Target, a PE domain-containing protein from Glycomyces: MSELQIDPDQLDKAGTGIEGASEQLAQALEEFRATIEGIGDAAGGDEIGGLIGDAHQLIYESAMETFEDAVQSLADAGFDVRDFGVQHQAADDAIAKLFAGLQGEIGGGS

Starting minibinder: SNEKKAILDAIDKMQESRENLRAASDNARSVVDDSPLSPEVKKEILKPLDKIEELLSELEKDVAELKEEVENS

In silico complex, binder last:
């Protein structure tokens, strides 16, 4: 099939590593969200809460969607690389099994 | 090869995602820096942003290394 020269296990490991990085980014993003939301609640009760609350809402609306979309896109790309490694190995195994089956049929005769 | 091109396309999406994450982090940091928030509150907000930047730096290295390996394979 393909003449790709990179080891399928390497693709699997690299894709898995990228998926892991996306999970760590998602956790850091959740910490950011929780911190913003905690400050937003406190700002509503503080002396300058109106202006602080408006700044929090702007950060939340403008940054959070982009973060979430980018983290998901990274996770999807990592999965795709890992899946290429798995599919490449499965195709090679299937061809090897077909060839072994053909040899068994020929070698065993009728 | 179509498979090599498809893998390189996924890597390009990883780099694009990293760039978008960096831009979002820079934007959020700028808004925080310009806000009337106290230094202590700013410090708490910046902690998870600093972690995100650290993870993006490691991601950049990992993706660049993978790209080089795929291109040279």
């Amino acid at each position: 099939m393909s003449e790709l020269q990179i080891d399928p296990d390497q693709l699997d490991k690299a894709g898995t590593g990228i998926e892991g990085a996306s999970e760590q980014l998602a956790q850091a993003l959740e910490e950011f969200r929780a911190t913003i939301e905690g400050i937003g609640d406190a700002a509503g009760g503080d002396e300058i809460g109106g202006l602080i609350g408006d700044a929090h809402q702007l950060i939340y609306e403008s940054a959070m969607e982009t973060f979430e979309d980018a983290v998901q896109s990274l996770a999807d790309a990592g999965f795709d690389v890992r899946d290429f490694g798995v599919q490449h190995q499965a195709a090679d195994d299937a061809i090897a099994k077909l060839f072994a089956g053909l040899q068994g049929e020929i070698g065993g005769g009728s | 090869s179509n498979e090599k091109k498809a893998i390189l396309d996924a890597i390009d999406k990883m780099q694009e995602s990293r760039e978008n994450l960096r831009a979002a982090s820079d934007n959020a940091r700028s808004v925080v820096d310009d806000s009337p928030l106290s230094p202590e509150v700013k410090k708490e907000i910046l902690k998870p942003l600093d972690k995100i930047e650290e993870l993006l730096s490691e991601l950049e290295k990992d993706v660049a290394e993978l790209k080089e390996e795929v291109e040279n394979s």

The site is a largely hydrophobic, helical surface that extends to the target's N-terminal loop, and the binder lays two helices along it. All structures and outcomes here reflect a computational prediction, not an experiment. Each candidate is made from the working design, the best so far, and compared with it. Mutations always refer to the binder.

## Candidate 1: E3S, A6D, I52F

Binder E3 hydrogen-bonds to target S2, A6 rests on target F84, and I52 lies against target L25, A28 and F67. Binding of the triple mutant is predicted to be far worse. No reliable pose emerges. A charge beside F84 or crowding at position 52 could be responsible, but the effects cannot be separated.

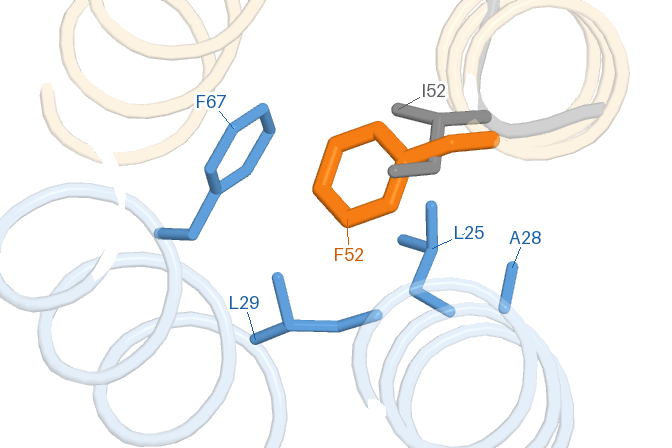
I52F, overlaid on the earlier design's pose near target L25, A28, L29 and F67, with the old side chain gray, the new one orange and target residues blue. Throughout, dashed lines are the polar contacts of just the one model drawn; a bond that most other predictions lack is treated as absent in the text.

## Candidate 2: L55T, E69L

L55 contacts target Q24 and L25, while E69 only grazes target I6. With both mutations, the complex is expected to form less readily. T55 meets target A21 and L25, L69 reaches target I6 and Q10, and binder K51 gains a salt bridge with target E31. These additions may not repay the loss of leucine's hydrophobic bulk at 55.

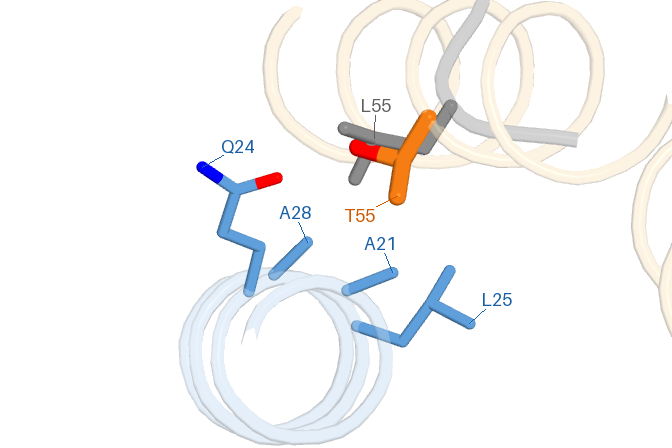
L55T beside target A21, Q24, L25 and A28.

## Candidate 3: N20V

N20 lightly brushes target T66 and A70. N20V is a predicted loss for binding. Valine settles against target A70, but binder S17 loses its hydrogen bond to target S73. A β-branched residue may sit poorly in this helix.

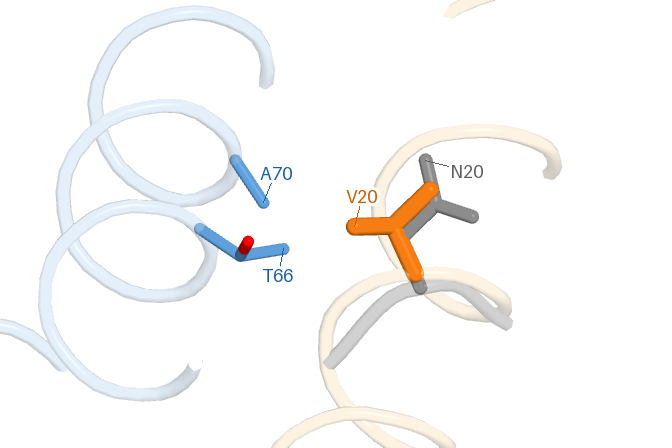
N20V beside target T66 and A70.

## Candidate 4: A6D, I52L, L59F

A6 touches target F84, I52 touches target L25, A28 and F67, and L59 touches target L74. After these mutations, computed affinity falls sharply, and the binder cannot be placed with confidence. A6D, shared with candidate 1, is a suspect, although both candidates also alter I52.

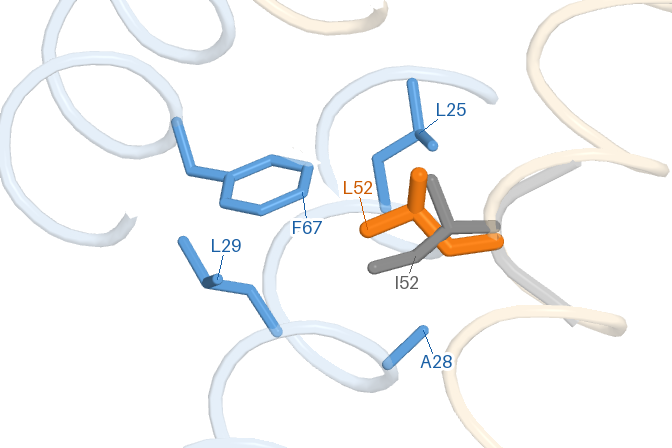
I52L, overlaid on the earlier design's pose near target L25, A28, L29 and F67.

## Candidate 5: E3K

E3 accepts a hydrogen bond from target S2. With E3K, the binder is predicted to be much poorer than the working design, and its pose is uncertain. Lysine cannot accept that bond, and a positive charge is generally unfavorable at the start of a helix. Either effect might contribute.

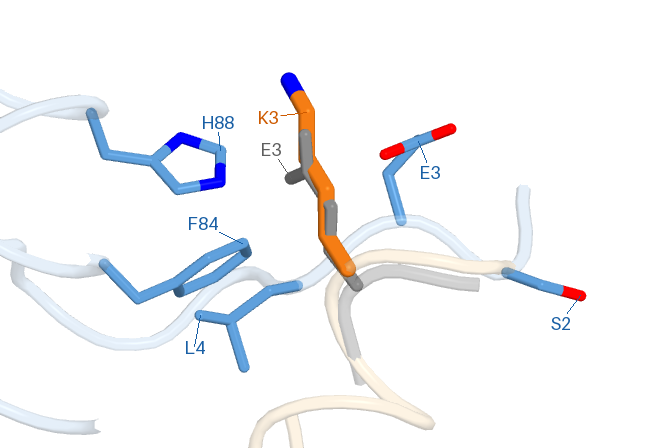
E3K near target S2, E3, L4, F84 and H88.

## Candidate 6: K51I, V70M

K51 lies on target A28, and V70 makes marginal contact with target I6. Against the working design, this variant's modelled binding is far worse. It has no dependable pose, so contacts cannot show which mutation does the damage.

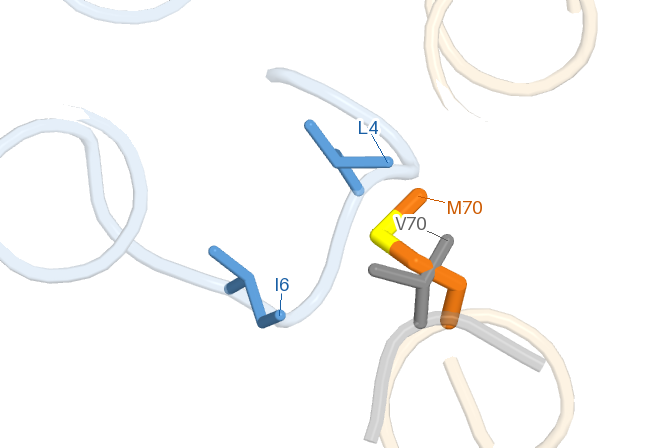
V70M near target L4 and I6.

## Candidate 7: K4A, A10N, K51L

Binder K4 contacts target L4, A10 skims target A77, D80 and V81, and K51 contacts target A28. With these mutations, the complex is predicted to form less readily. A4 and L51 keep the same partners, N10 presses on target V81, and binder E3 loses its bond to target S2. A polar amide against valine is one possible cost.

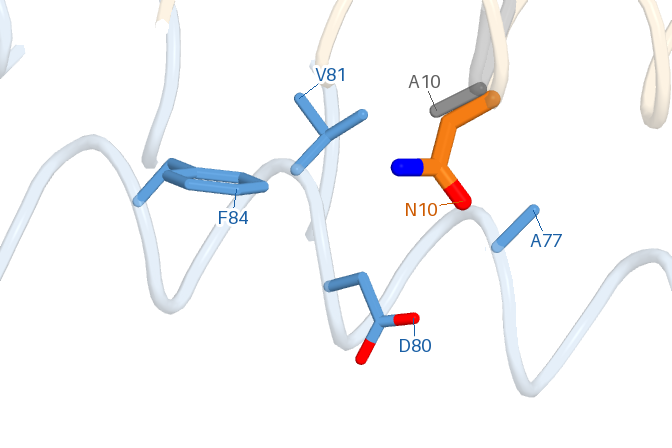
A10N beside target A77, D80, V81 and F84.

## Candidate 8: L66M

L66 sits against target A14. L66M is a large predicted loss for binding and leaves no trustworthy pose. Since methionine is also hydrophobic, the result suggests that leucine's branched, less flexible shape matters here.

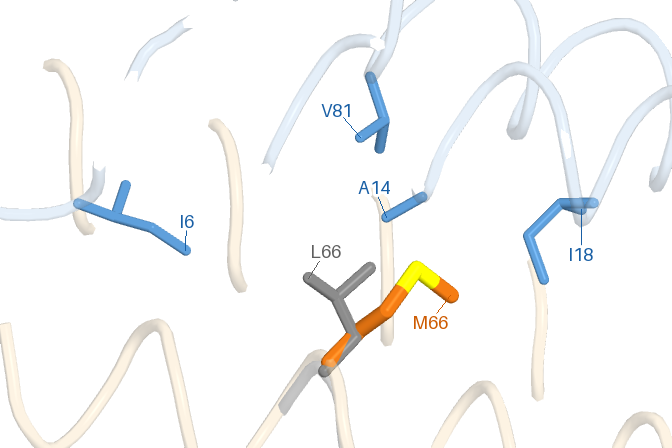
L66M, overlaid on the earlier design's pose near target I6, A14, I18 and V81.

## Candidate 9: K13R

K13 has only a glancing contact with target A77. As a result of K13R, predicted affinity increases. Arginine lies across target A77 and forms a salt bridge with target D80, probably because its guanidinium group reaches farther and pairs well with a carboxylate. The gain comes despite loss of the bond from binder E3 to target S2. This candidate becomes the working design.

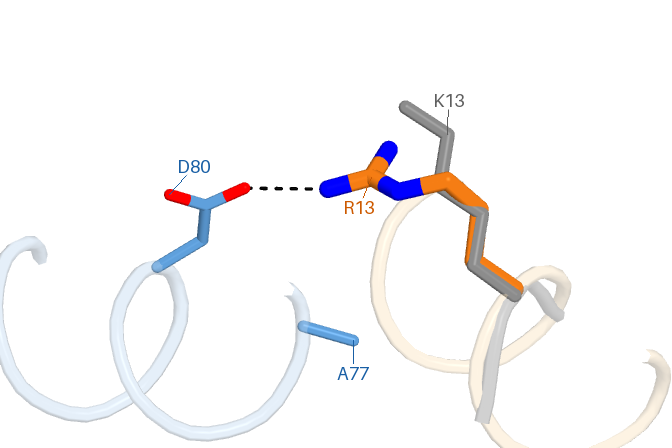
K13R beside target A77 and D80.

## Candidate 10: E3W

Binder E3 now sits at the edge of target L4 and H88. E3W is expected to give a poorer binder than the working design. Tryptophan contacts target F84, Q87 and H88, while binder I7 loses target L4. The ring may displace existing packing, and it removes a charge suited to the start of the helix.

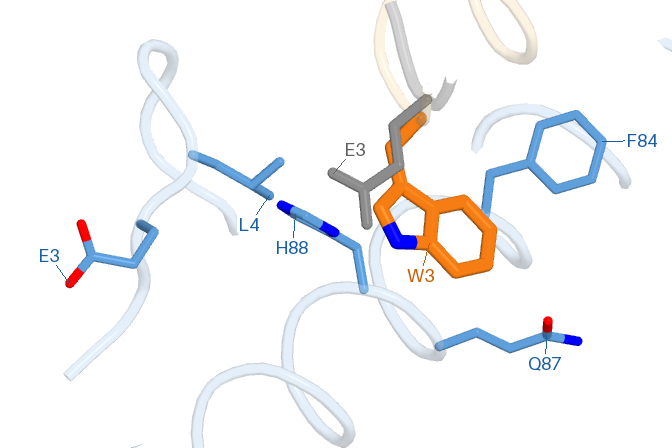
E3W near target E3, L4, F84, Q87 and H88.

## Candidate 11: L37K

L37, in the loop between the binder's helices, rests on target I52. The L37K variant is predicted to bind far worse than the working design. Lysine contacts target L51 instead. Binder A24, V31 and V32 gain contacts, while S25 and L49 lose target F67. A charge among these aliphatic side chains is probably costly.

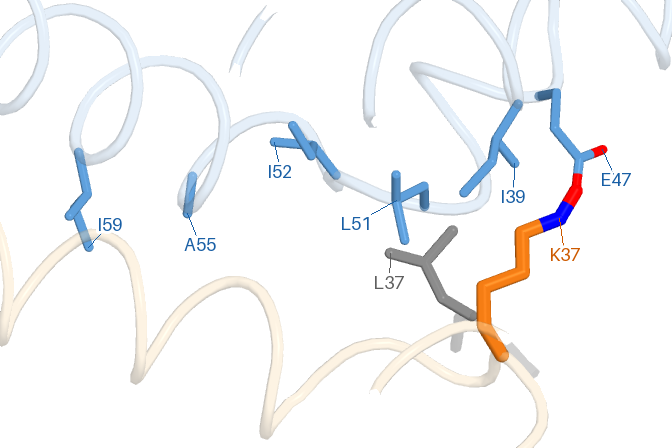
L37K near target I39, E47, L51, I52, A55 and I59.

## Candidate 12: S17A, K51F

S17 hydrogen-bonds to target S73 and touches target L74, and K51 touches target A28. With both mutations, the complex is expected to form more readily. A17 nestles against target A70 and L74, whereas F51 only skirts target Q24 and A28. Binder A24, V32 and D34 gain target A63, F32 and H56, respectively, while S25 and L49 lose target F67. Helix-favoring alanine plausibly suits its nonpolar neighbors, although neither mutation is tested alone. Both are carried forward.

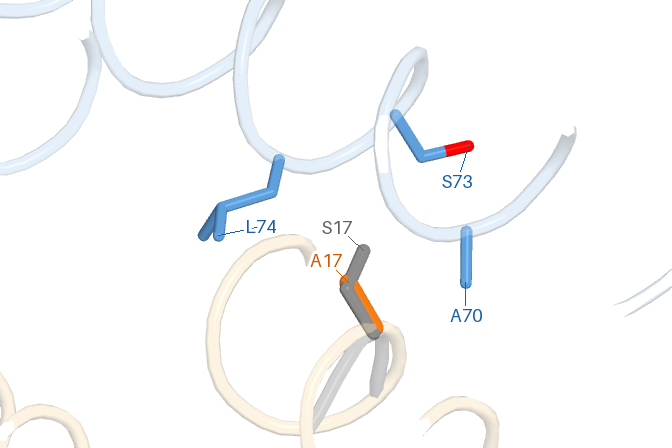
S17A beside target A70, S73 and L74.

## Candidate 13: A6L, R13E

A6 contacts target F84, and R13 contacts target A77 and pairs with target D80. Together, these mutations are a large predicted loss for binding. L6 stays on F84, but E13 has no salt bridge and scarcely reaches A77. Binder V31 and D34 also lose target Y60 and H56, respectively. Repulsion from D80 is a likely cause, though A6L may contribute.

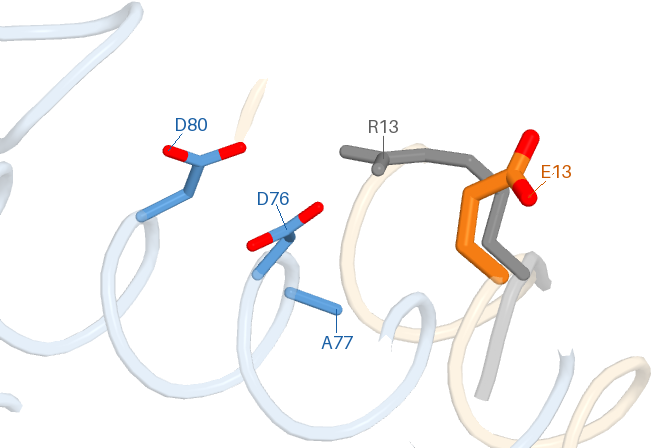
R13E beside target D76, A77 and D80.

## Candidate 14: R13K

This mutation restores lysine where R13 engages target A77 and D80. As a result, computed affinity drops steeply. Lysine makes no salt bridge and little contact with A77. Together with candidate 9, this suggests that positive charge alone is insufficient and that arginine's geometry matters.

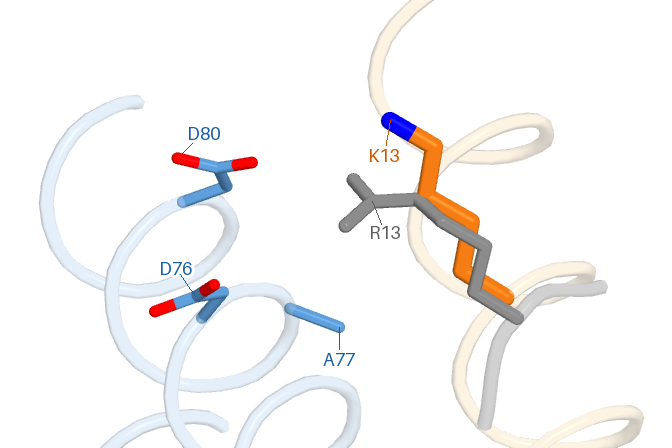
R13K beside target D76, A77 and D80.

## Candidate 15: K4R, V31T

Binder K4 lies on target L4, and V31 fits against target H56, I59 and Y60. The double mutant is predicted to be a much poorer binder. R4 hardly meets L4, and T31 retains only I59. Binder L37 and F51 gain contacts, but A28 and V32 lose target F32, and D34 loses target H56. Replacing a methyl with a hydroxyl at 31 may loosen this region, though K4R could share responsibility.

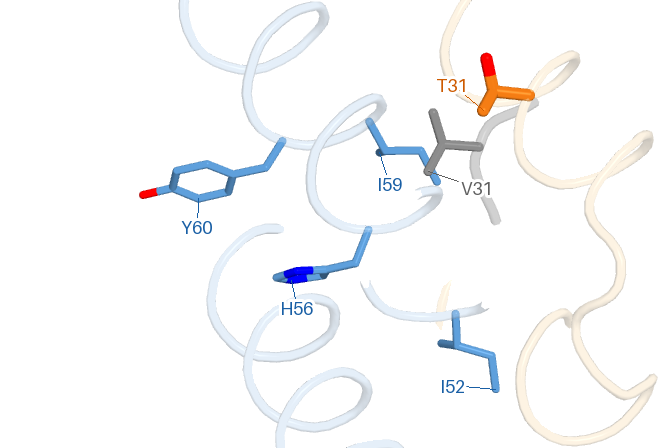
V31T beside target I52, H56, I59 and Y60.

## Candidate 16: I7L, A10P, A28L

I7 contacts target L11 and F84, A10 grazes target A77, D80 and V81, and binder A28 touches target F32. Compared with the working design, this variant has better predicted binding. L7 adds target V81, P10 fits closely against A77, D80 and V81, and L28 spans target F32, Y60, A63 and M64. Binder E3 gains hydrogen bonds to the backbone of target E3 and L4. Fuller nonpolar packing probably explains the gain, even though proline usually strains a helix. No single mutation can be credited, and all three are kept.

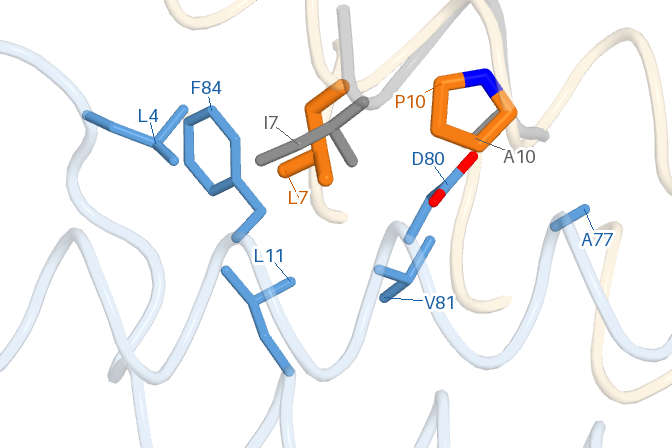
I7L and A10P beside target L4, L11, A77, D80, V81 and F84.

## Candidate 17: M14L, L21A

M14 contacts target I18, L74, A77 and V81, and L21 contacts target F67 and A70. With these mutations, the complex is expected to form about as readily. L14 loses V81, A21 loses A70, and binder L66 also leaves V81. Binder A17 and I52 gain target S73 and L29, respectively, which may compensate. The working design is unchanged.

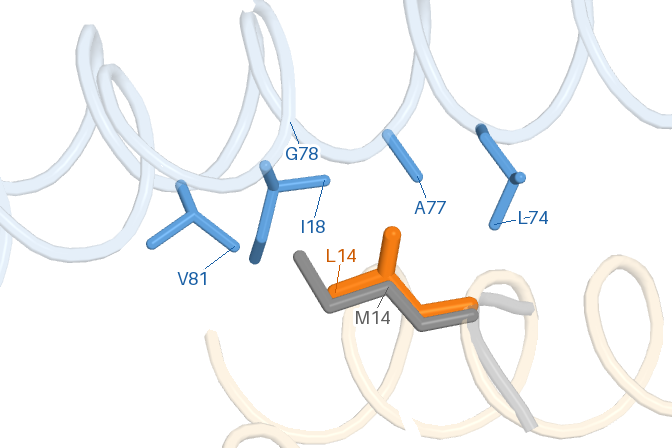
M14L beside target I18, L74, A77, G78 and V81.

## Candidate 18: F51L

F51 is in marginal contact with target Q24 and A28. F51L is predicted to be roughly binding-neutral. Leucine rests on A28, suggesting that this peripheral position does not need an aromatic ring. The mutation is not retained.

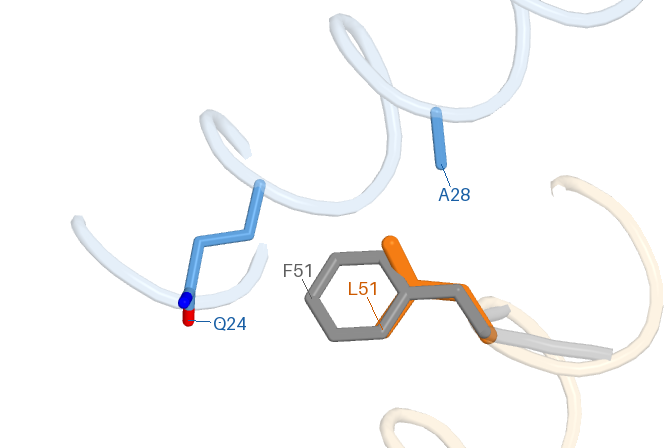
F51L beside target Q24 and A28.

## Final design and target preferences

The best design overall is candidate 16, which carries I7L, A10P, K13R, S17A, A28L and K51F. It has a confidently modelled interface and is predicted to bind far better than the starting design.

Final sequence: SNEKKALLDPIDRMQEARENLRAASDNLRSVVDDSPLSPEVKKEILKPLDFIEELLSELEKDVAELKEEVENS

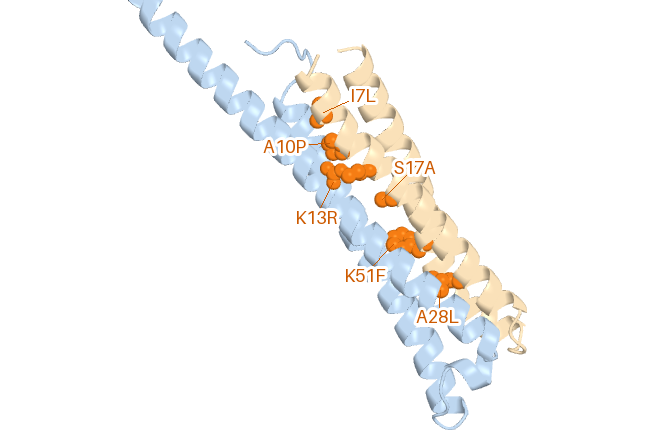
The final complex, with the target pale blue, the binder pale orange and side chains that differ from the start shown as orange spheres.

The predictions favor a continuous nonpolar face on the binder's first helix. L7 and P10 cover the area around target V81, M14 and a small A17 meet target L74, and L28 and V31 fill the region around target Y60. The clearest single preference is arginine at 13, opposite target D80, where lysine and probably glutamate are poor substitutes. Glutamate at 3 is favored over lysine or tryptophan.

On the loop and second helix, the predictions favor leucine at 37 and 66. Binder I45, P48 and L49 enclose target F32 but are untested, and I52 and L55, on target L25, are replaced only in combinations that fare worse. Position 51 accepts phenylalanine or leucine, and smaller side chains at 14 and 21 are tolerated together.

The changes to avoid, as modelled, are lysine at 37, methionine at 66, valine at 20 and, less certainly, polar or charged residues at 6, 10, 31 and 55. Extra contacts at the rim do not by themselves improve predicted binding, whereas close nonpolar packing and a well-placed salt bridge accompany the gains.